A tyrosine on a β-strand lies at the centre of this site on the PqqD family protein from Reyranella, with hydrophobic residues to one side and a pair of helices to the other. The structures described here are computed, and so is every gain, loss or tie: none comes from a measurement.

Target sequence: MLSKKSVVTLGVGILGSNGMNGSSLLYKKSARQVSCRINDEVAILDLDRAIYFGLQGVGVHIWDSLEQPRSVDDLCASVMAEFEVSEEACQADVVQILGSLEAEGLIEATR

Starting minibinder, 69 residues: SFIEFLEKFMEKNGFDYEVEKDEEKNKSTYYVKDPNGDTSKVVVKSSKFLTIMRSSDPYLILKLFLYAQ

Backbone model:
Amino acid sequence: MLSKKSVVTLGVGILGSNGMNGSSLLYKKSARQVSCRINDEVAILDLDRAIYFGLQGVGVHIWDSLEQPRSVDDLCASVMAEFEVSEEACQADVVQILGSLEAEGLIEATR
Amino acid sequence: SFIEFLEKFMEKNGFDYEVEKDEEKNKSTYYVKDPNGDTSKVVVKSSKFLTIMRSSDPYLILKLFLYAQ
Repeated sequence: MLSKKSVVTLGVGILGSNGMNGSSLLYKKSARQVSCRINDEVAILDLDRAIYFGLQGVGVHIWDSLEQPRSVDDLCASVMAEFEVSEEACQADVVQILGSLEAEGLIEATR
Repeated sequence: SFIEFLEKFMEKNGFDYEVEKDEEKNKSTYYVKDPNGDTSKVVVKSSKFLTIMRSSDPYLILKLFLYAQ
């Protein structure tokens, strides 16, 4: 709650959010897609629109982690455990990837 | 890359294509002719983490996904 202002700042919103909020958004994959691995990338088919999406890099790790509902904090911790990346850069990438996937309807926020 | 994947798929399955690239928009448009002579258009847009491929022929997209497996 107290860190809402810092949450707006890219890469900083997690820094001070040790505070309790009444809900942590969990992200999960949409039920209306299927995906598969191509080498080190992921292909996603949106079943409703017949659109093909490709994910690469950290996006693949995030997509794999979303086999279970995950919060931004969960995803940041998971990425940092696997990749040599600063906390700030990690959070920026996670937020950007989630925003892109959510905008395309490939993932959903839930409580 | 997903562009290379698309091109390999089309070449292996007998599709002819011409491509029009717009580097400023990170967009490639493929004008595709299948082995029966039917035409379609595939638009590929790329960003840092996500590539989106849309086709006027939804069966082409489905075949591409099956080829990926």

That tyrosine is the target's Y52. The binder lays its fourth strand (residues 50 to 54) alongside it, making backbone hydrogen bonds to target Y52 and G54. The preceding binder loop reaches target Q56, D93 and I97, while the binder's second helix covers Y52 and the neighbouring strands. All substitutions are in the binder, and each trial is compared with the parent sequence, the best design up to that point.

The first trial is L50M, at a strand leucine that rests against target F53 and L55. Computed binding is essentially unchanged, and the leucine stays. Methionine keeps L55 and trades F53 for S100, apparently an even exchange between hydrophobic side chains of similar size.

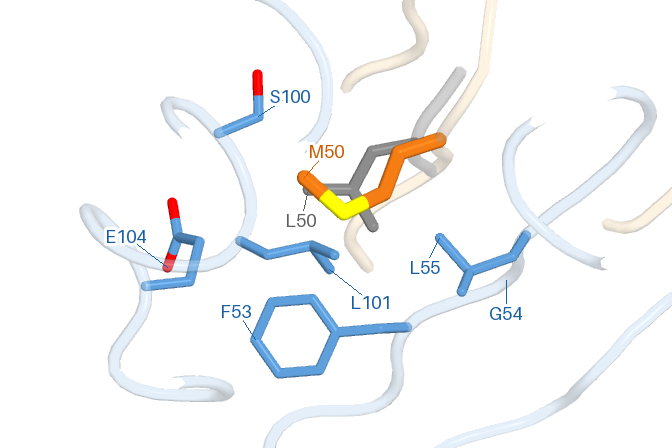
L50M near target F53, L55 and S100, with the old side chain gray, the new one orange and target residues blue. Each close-up shows one of several predicted models, with close polar atoms joined by dashes; the description keeps to bonds found in a majority of the models.

Next comes M53L+I61V+A68V. Strand residue M53 lies on target Y52 and pairs with its backbone; on the helix, I61 touches target A50, I51 and Y52, and A68 touches I38. The combination is predicted to improve binding and becomes the parent sequence. Each position keeps its partners, though the binder's first helix loses some contacts. The branched side chains may fit more snugly, but none can be credited individually.

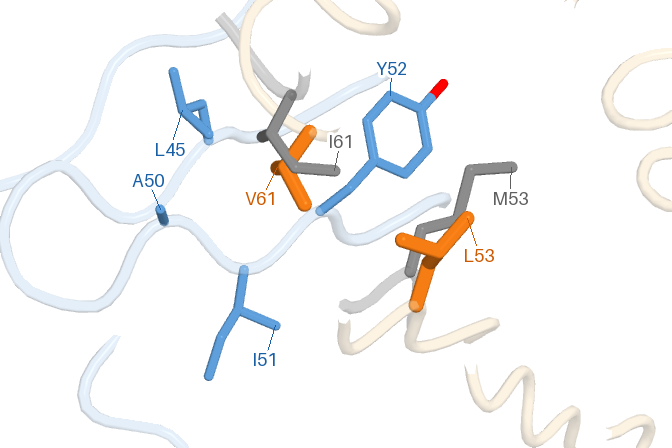
I61V and M53L beside target A50, I51 and Y52.

I52T alters a strand isoleucine that contacts target F53 and E104. Computed binding goes down, so the isoleucine remains. Threonine holds F53 but no longer reaches E104, and binder F5 regains target I38. The lost packing may matter in this parent sequence, although the contacts give no firm explanation.

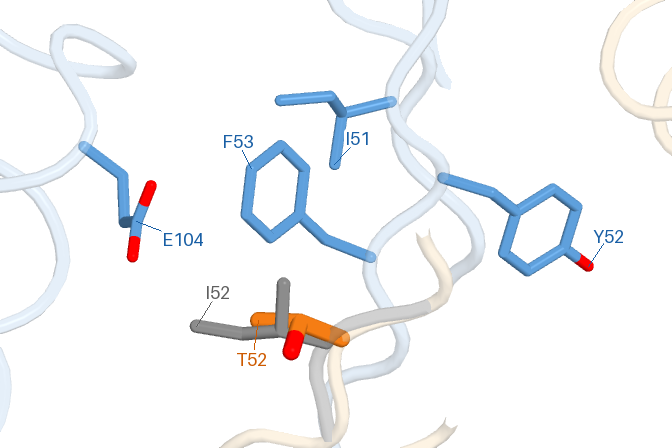
I52T with target F53 and E104.

I52Y+F65H pairs the same strand position with helix residue F65, whose ring sits among target V34, S35, C36, A43, I44, L45 and Y52. This is expected to reduce affinity sharply and is dropped. Histidine hydrogen-bonds to target Y52 but otherwise keeps only V34 and L45. The new tyrosine touches target I51 and F53, and the salt bridge from binder R54 to target E104 disappears. A smaller, polar ring probably suits the hydrophobic patch poorly, though either substitution could contribute.

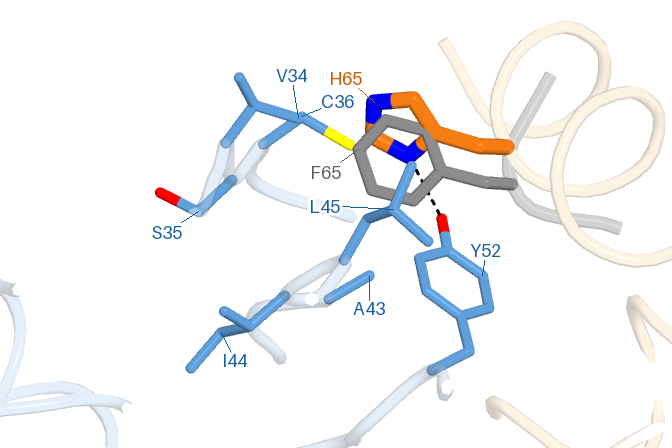
F65H among target V34, C36, A43, L45 and Y52.

In T51Y+I52M, the isoleucine against target F53 and E104 changes along with T51, which bonds to target G54 through its backbone. Predicted affinity holds about level, and neither is adopted. Tyrosine preserves that bond and adds packing on G54, methionine contacts target I51 and F53, and binder R54 loses its salt bridge. Gains and losses may simply cancel.

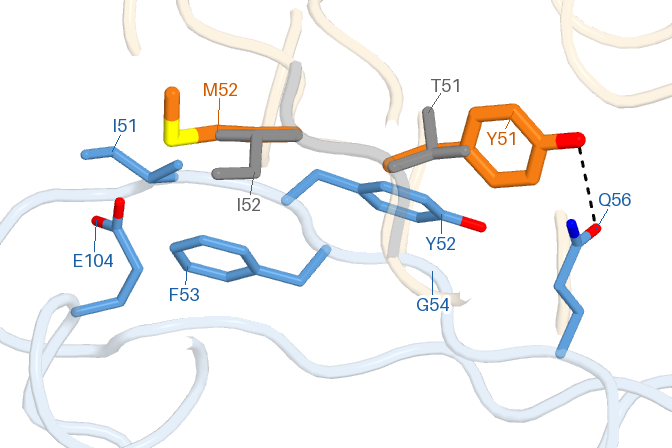
T51Y and I52M along target I51, F53 and G54.

L64M+V68A involves helix residues that touch target Y52 and I38, respectively. The pair is predicted to impair binding severely and is set aside. Both partners remain in contact, though binder F65 loses target I44, so the contacts explain little. A more flexible methionine and a smaller alanine could loosen the helix's fit.

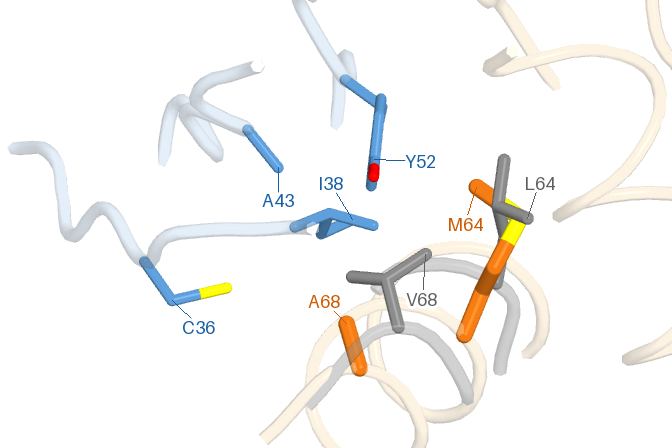
V68A and L64M facing target I38 and Y52.

The following trial is F49Y+L64F. Loop residue F49 bonds to the backbone of target Q56 and lies against V58, D93 and I97, while L64 touches target Y52. Computed binding goes up, and both substitutions enter the parent sequence. Y49 keeps these partners and adds target G57, and F64 stays on Y52. A hydroxyl near an aspartate and a ring against a tyrosine are both plausible gains, but the trial cannot separate them.

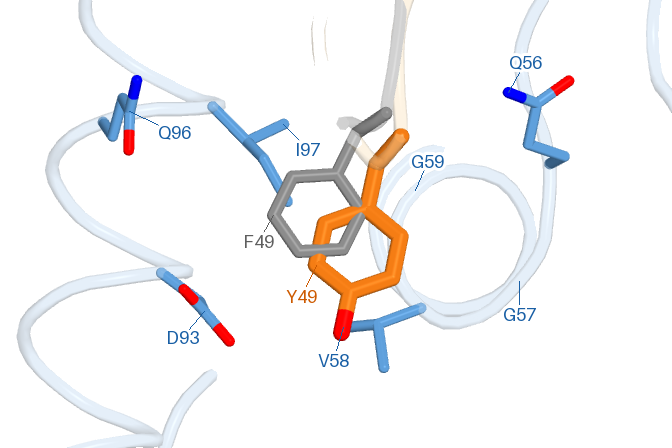
F49Y near target Q56, G57, V58, D93 and I97.

L62F+F64L+F65R reworks the helix, where L62 only grazes target L45 and L47, F64 contacts Y52, and F65 covers the patch around V34 and L45. It is expected to hurt badly and is not kept. No reliable bound arrangement emerges, so new contacts cannot be described. Placing a charged arginine on hydrophobic surface is a likely cause, though it is not tested alone.

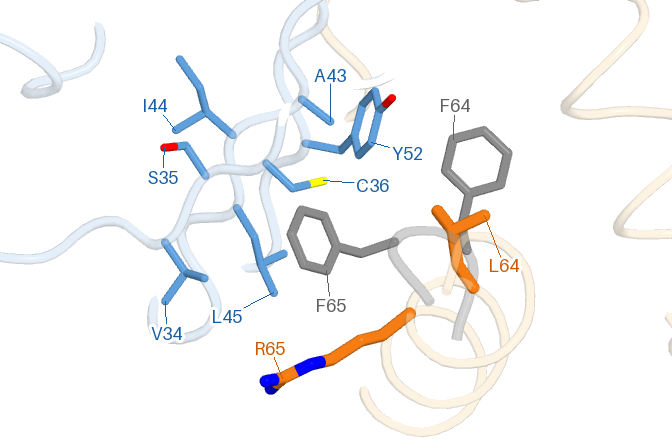
F65R and F64L near target V34, L45 and Y52, with the variant superimposed on the earlier design's pose.

F65I changes only the ring that touches target V34, C36, A43, L45 and Y52. Computed binding goes down steeply, and phenylalanine is retained. Isoleucine reaches just L45 and Y52, while binder V61 loses target I51 and Y52. Hydrophobicity alone seems insufficient: the patch appears to need the length and flat face of the ring.

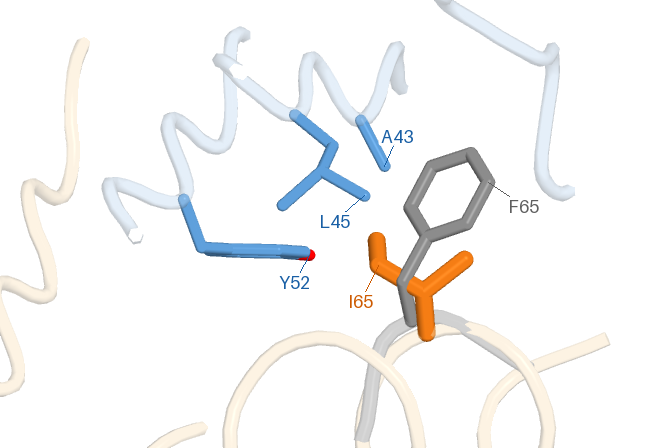
F65I with target A43, L45 and Y52, the old binder superimposed on the new pose.

L53N replaces the leucine that lies on target Y52 and pairs with its backbone. The substitution is predicted to impair binding greatly, so leucine stays. Asparagine keeps both interactions, but binder V61 loses target I51 and binder V68 loses a contact with Y52. Burying an amide beside the tyrosine probably costs hydration that the interface does not repay.

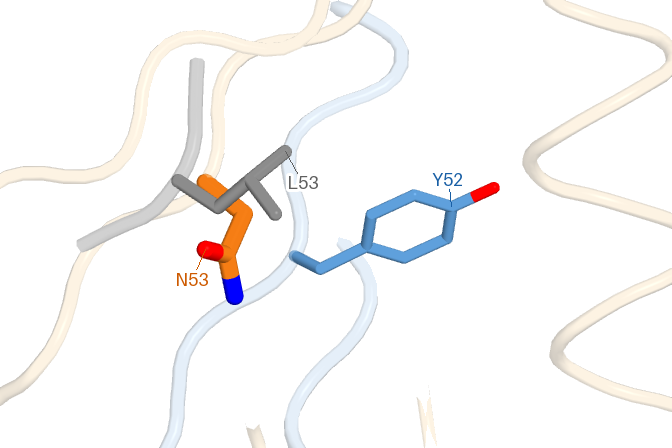
L53N against target Y52.

L50A+T51L+L62Y alters the leucine on target F53 and L55, the threonine paired with G54, and the helix residue that skims L45 and L47. The expected effect is a large reduction in affinity, and the parent sequence stands. Alanine loses L55, the new leucine keeps the backbone bond, and tyrosine finds no stable partner. Reduced packing at position 50 is one possible cause.

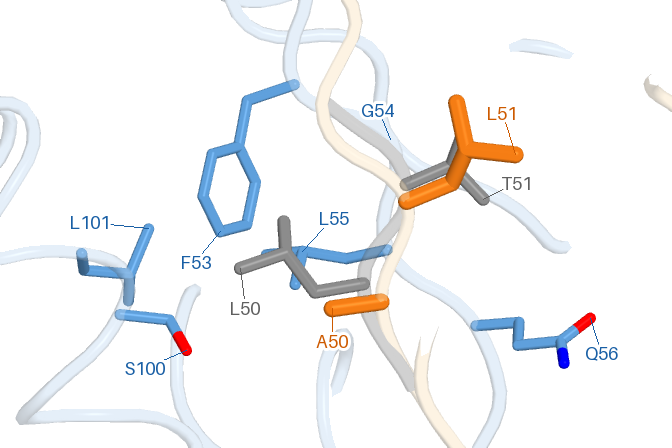
L50A and T51L beside target F53, G54 and L55.

Y49L+I52V+F65L shortens the side chains facing target V58, D93 and I97, target F53 and E104, and the V34 patch, respectively. Computed binding goes down, and all are discarded. L49 keeps most of its partners and adds target G59, V52 touches only F53, and L65 only L45. That retreat resembles F65I and may account for much of the loss.

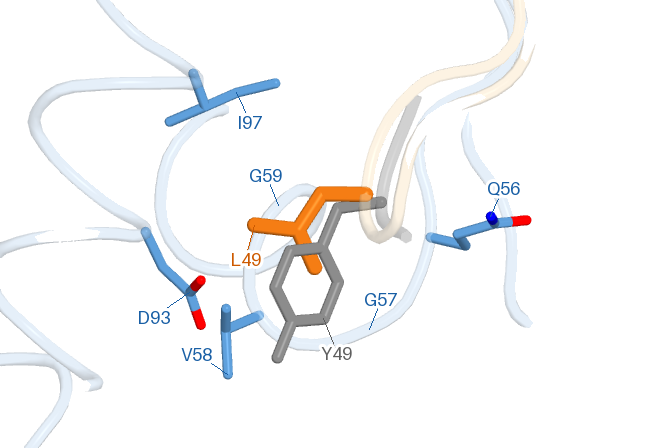
Y49L near target V58, G59, D93 and I97.

I52T is tried on the parent sequence that now carries Y49 and F64, with isoleucine still contacting target F53 and E104. Here it is expected to enhance affinity, and it is carried forward. Threonine again touches only F53, so its contacts do not explain the reversal. The effect may depend on the surrounding residues or reflect variation in the predictions. In this model, binder Y49 also hydrogen-bonds to target D93.

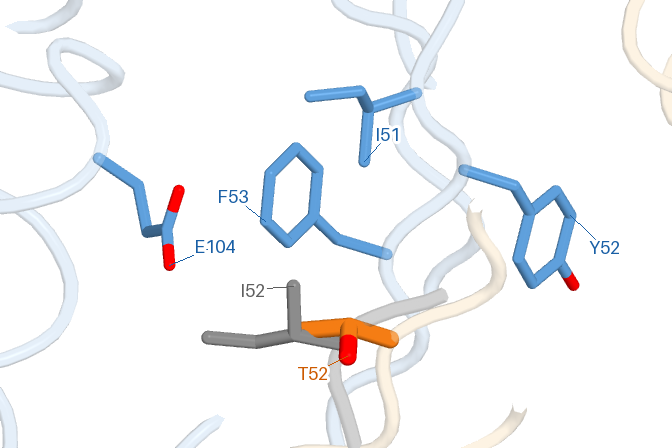
I52T alongside target I51, F53 and E104.

Y49F+L53M+V68S changes the tyrosine bonded to target Q56 and D93, the leucine on Y52, and the valine on I38. The set is predicted to impair binding heavily and is rejected. The binder shifts: F49 loses both hydrogen bonds, serine hardly meets I38, and binder R54 parts from target E104, although M53 still holds Y52. The missing hydroxyl and the thinner cover over I38 could both contribute.

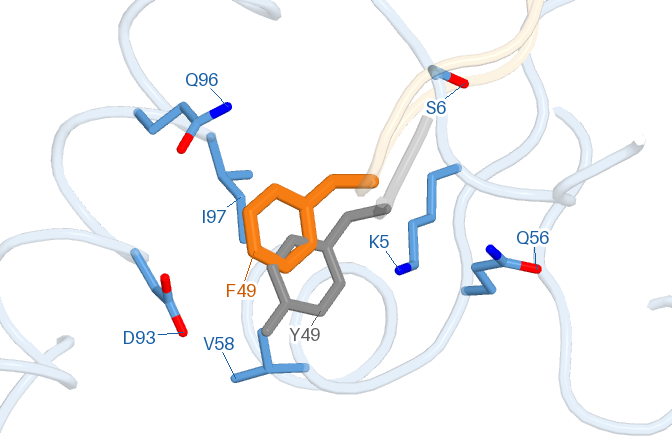
Y49F near target Q56, V58, D93 and I97.

V68L enlarges the helix valine that contacts target I38. Computed binding goes down markedly, so valine remains. Leucine touches both I38 and Y52 on the target, yet binder V61 loses target I51. The longer side chain may push the helix out of its preferred seat.

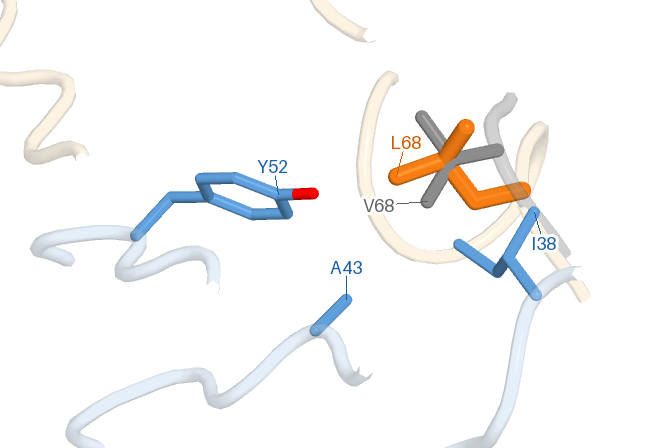
V68L with target I38, A43 and Y52.

Y49W+T52D+F65I replaces the tyrosine bonded to target D93, the threonine on F53, and the ring on the V34 patch. It is expected to hurt substantially and is not adopted. Tryptophan loses D93 and V58, aspartate brings a negative charge close to target E104, and isoleucine again reaches only L45 and Y52. F65I was costly alone, so the harm done by the others is uncertain.

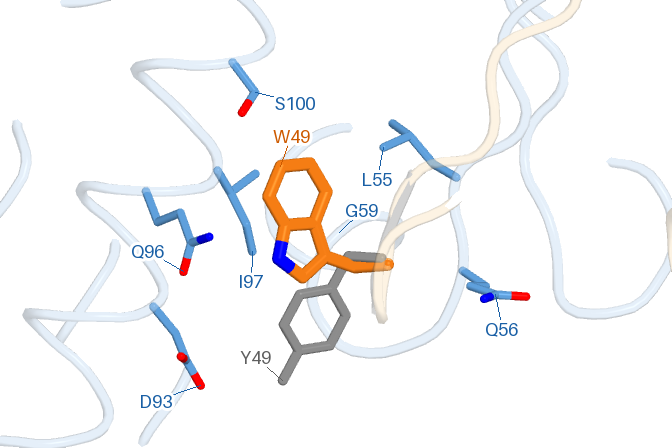
Y49W near target Q56, D93, Q96 and I97.

The best design overall carries F49Y+I52T+M53L+I61V+L64F+A68V. It has a confidently modelled interface and is predicted to bind far better than the starting design.

Final sequence: SFIEFLEKFMEKNGFDYEVEKDEEKNKSTYYVKDPNGDTSKVVVKSSKYLTTLRSSDPYLVLKFFLYVQ

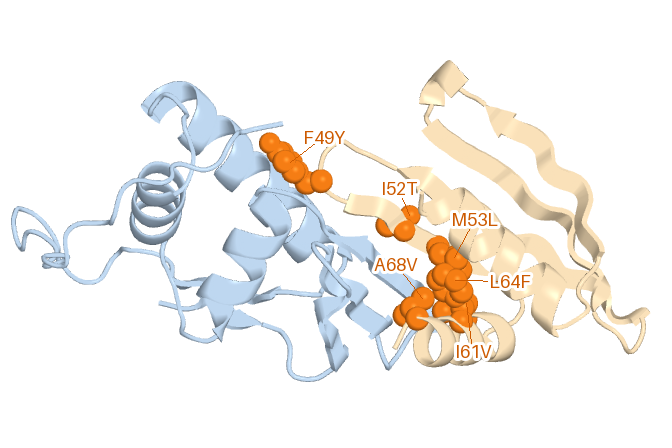
The final complex, with the target pale blue, the binder pale orange and side chains that differ from the start as orange spheres.

For this target, the predictions favor a strand paired with the backbone of target Y52 and G54, backed by a helix that surrounds the Y52 ring with hydrophobic side chains. Single substitutions give the clearest support for binder F65 across the V34, C36, A43 and L45 patch, a nonpolar residue such as leucine at binder position 53, and valine over leucine at position 68, against target I38. Binder Y49, V61 and F64 belong to favored combinations, with Y49 able to hydrogen-bond to target D93. Binder position 50 accepts leucine or methionine against target L55, while the preference between threonine and isoleucine at position 52 varies with the parent sequence.

The predictions argue against smaller aliphatic residues at binder position 65, asparagine at 53 and extra bulk at 68. With less certainty, since these appear only in combinations, they also disfavor polar or charged residues at 65, alanine at 50, alanine or serine at 68, and an acidic side chain next to target E104.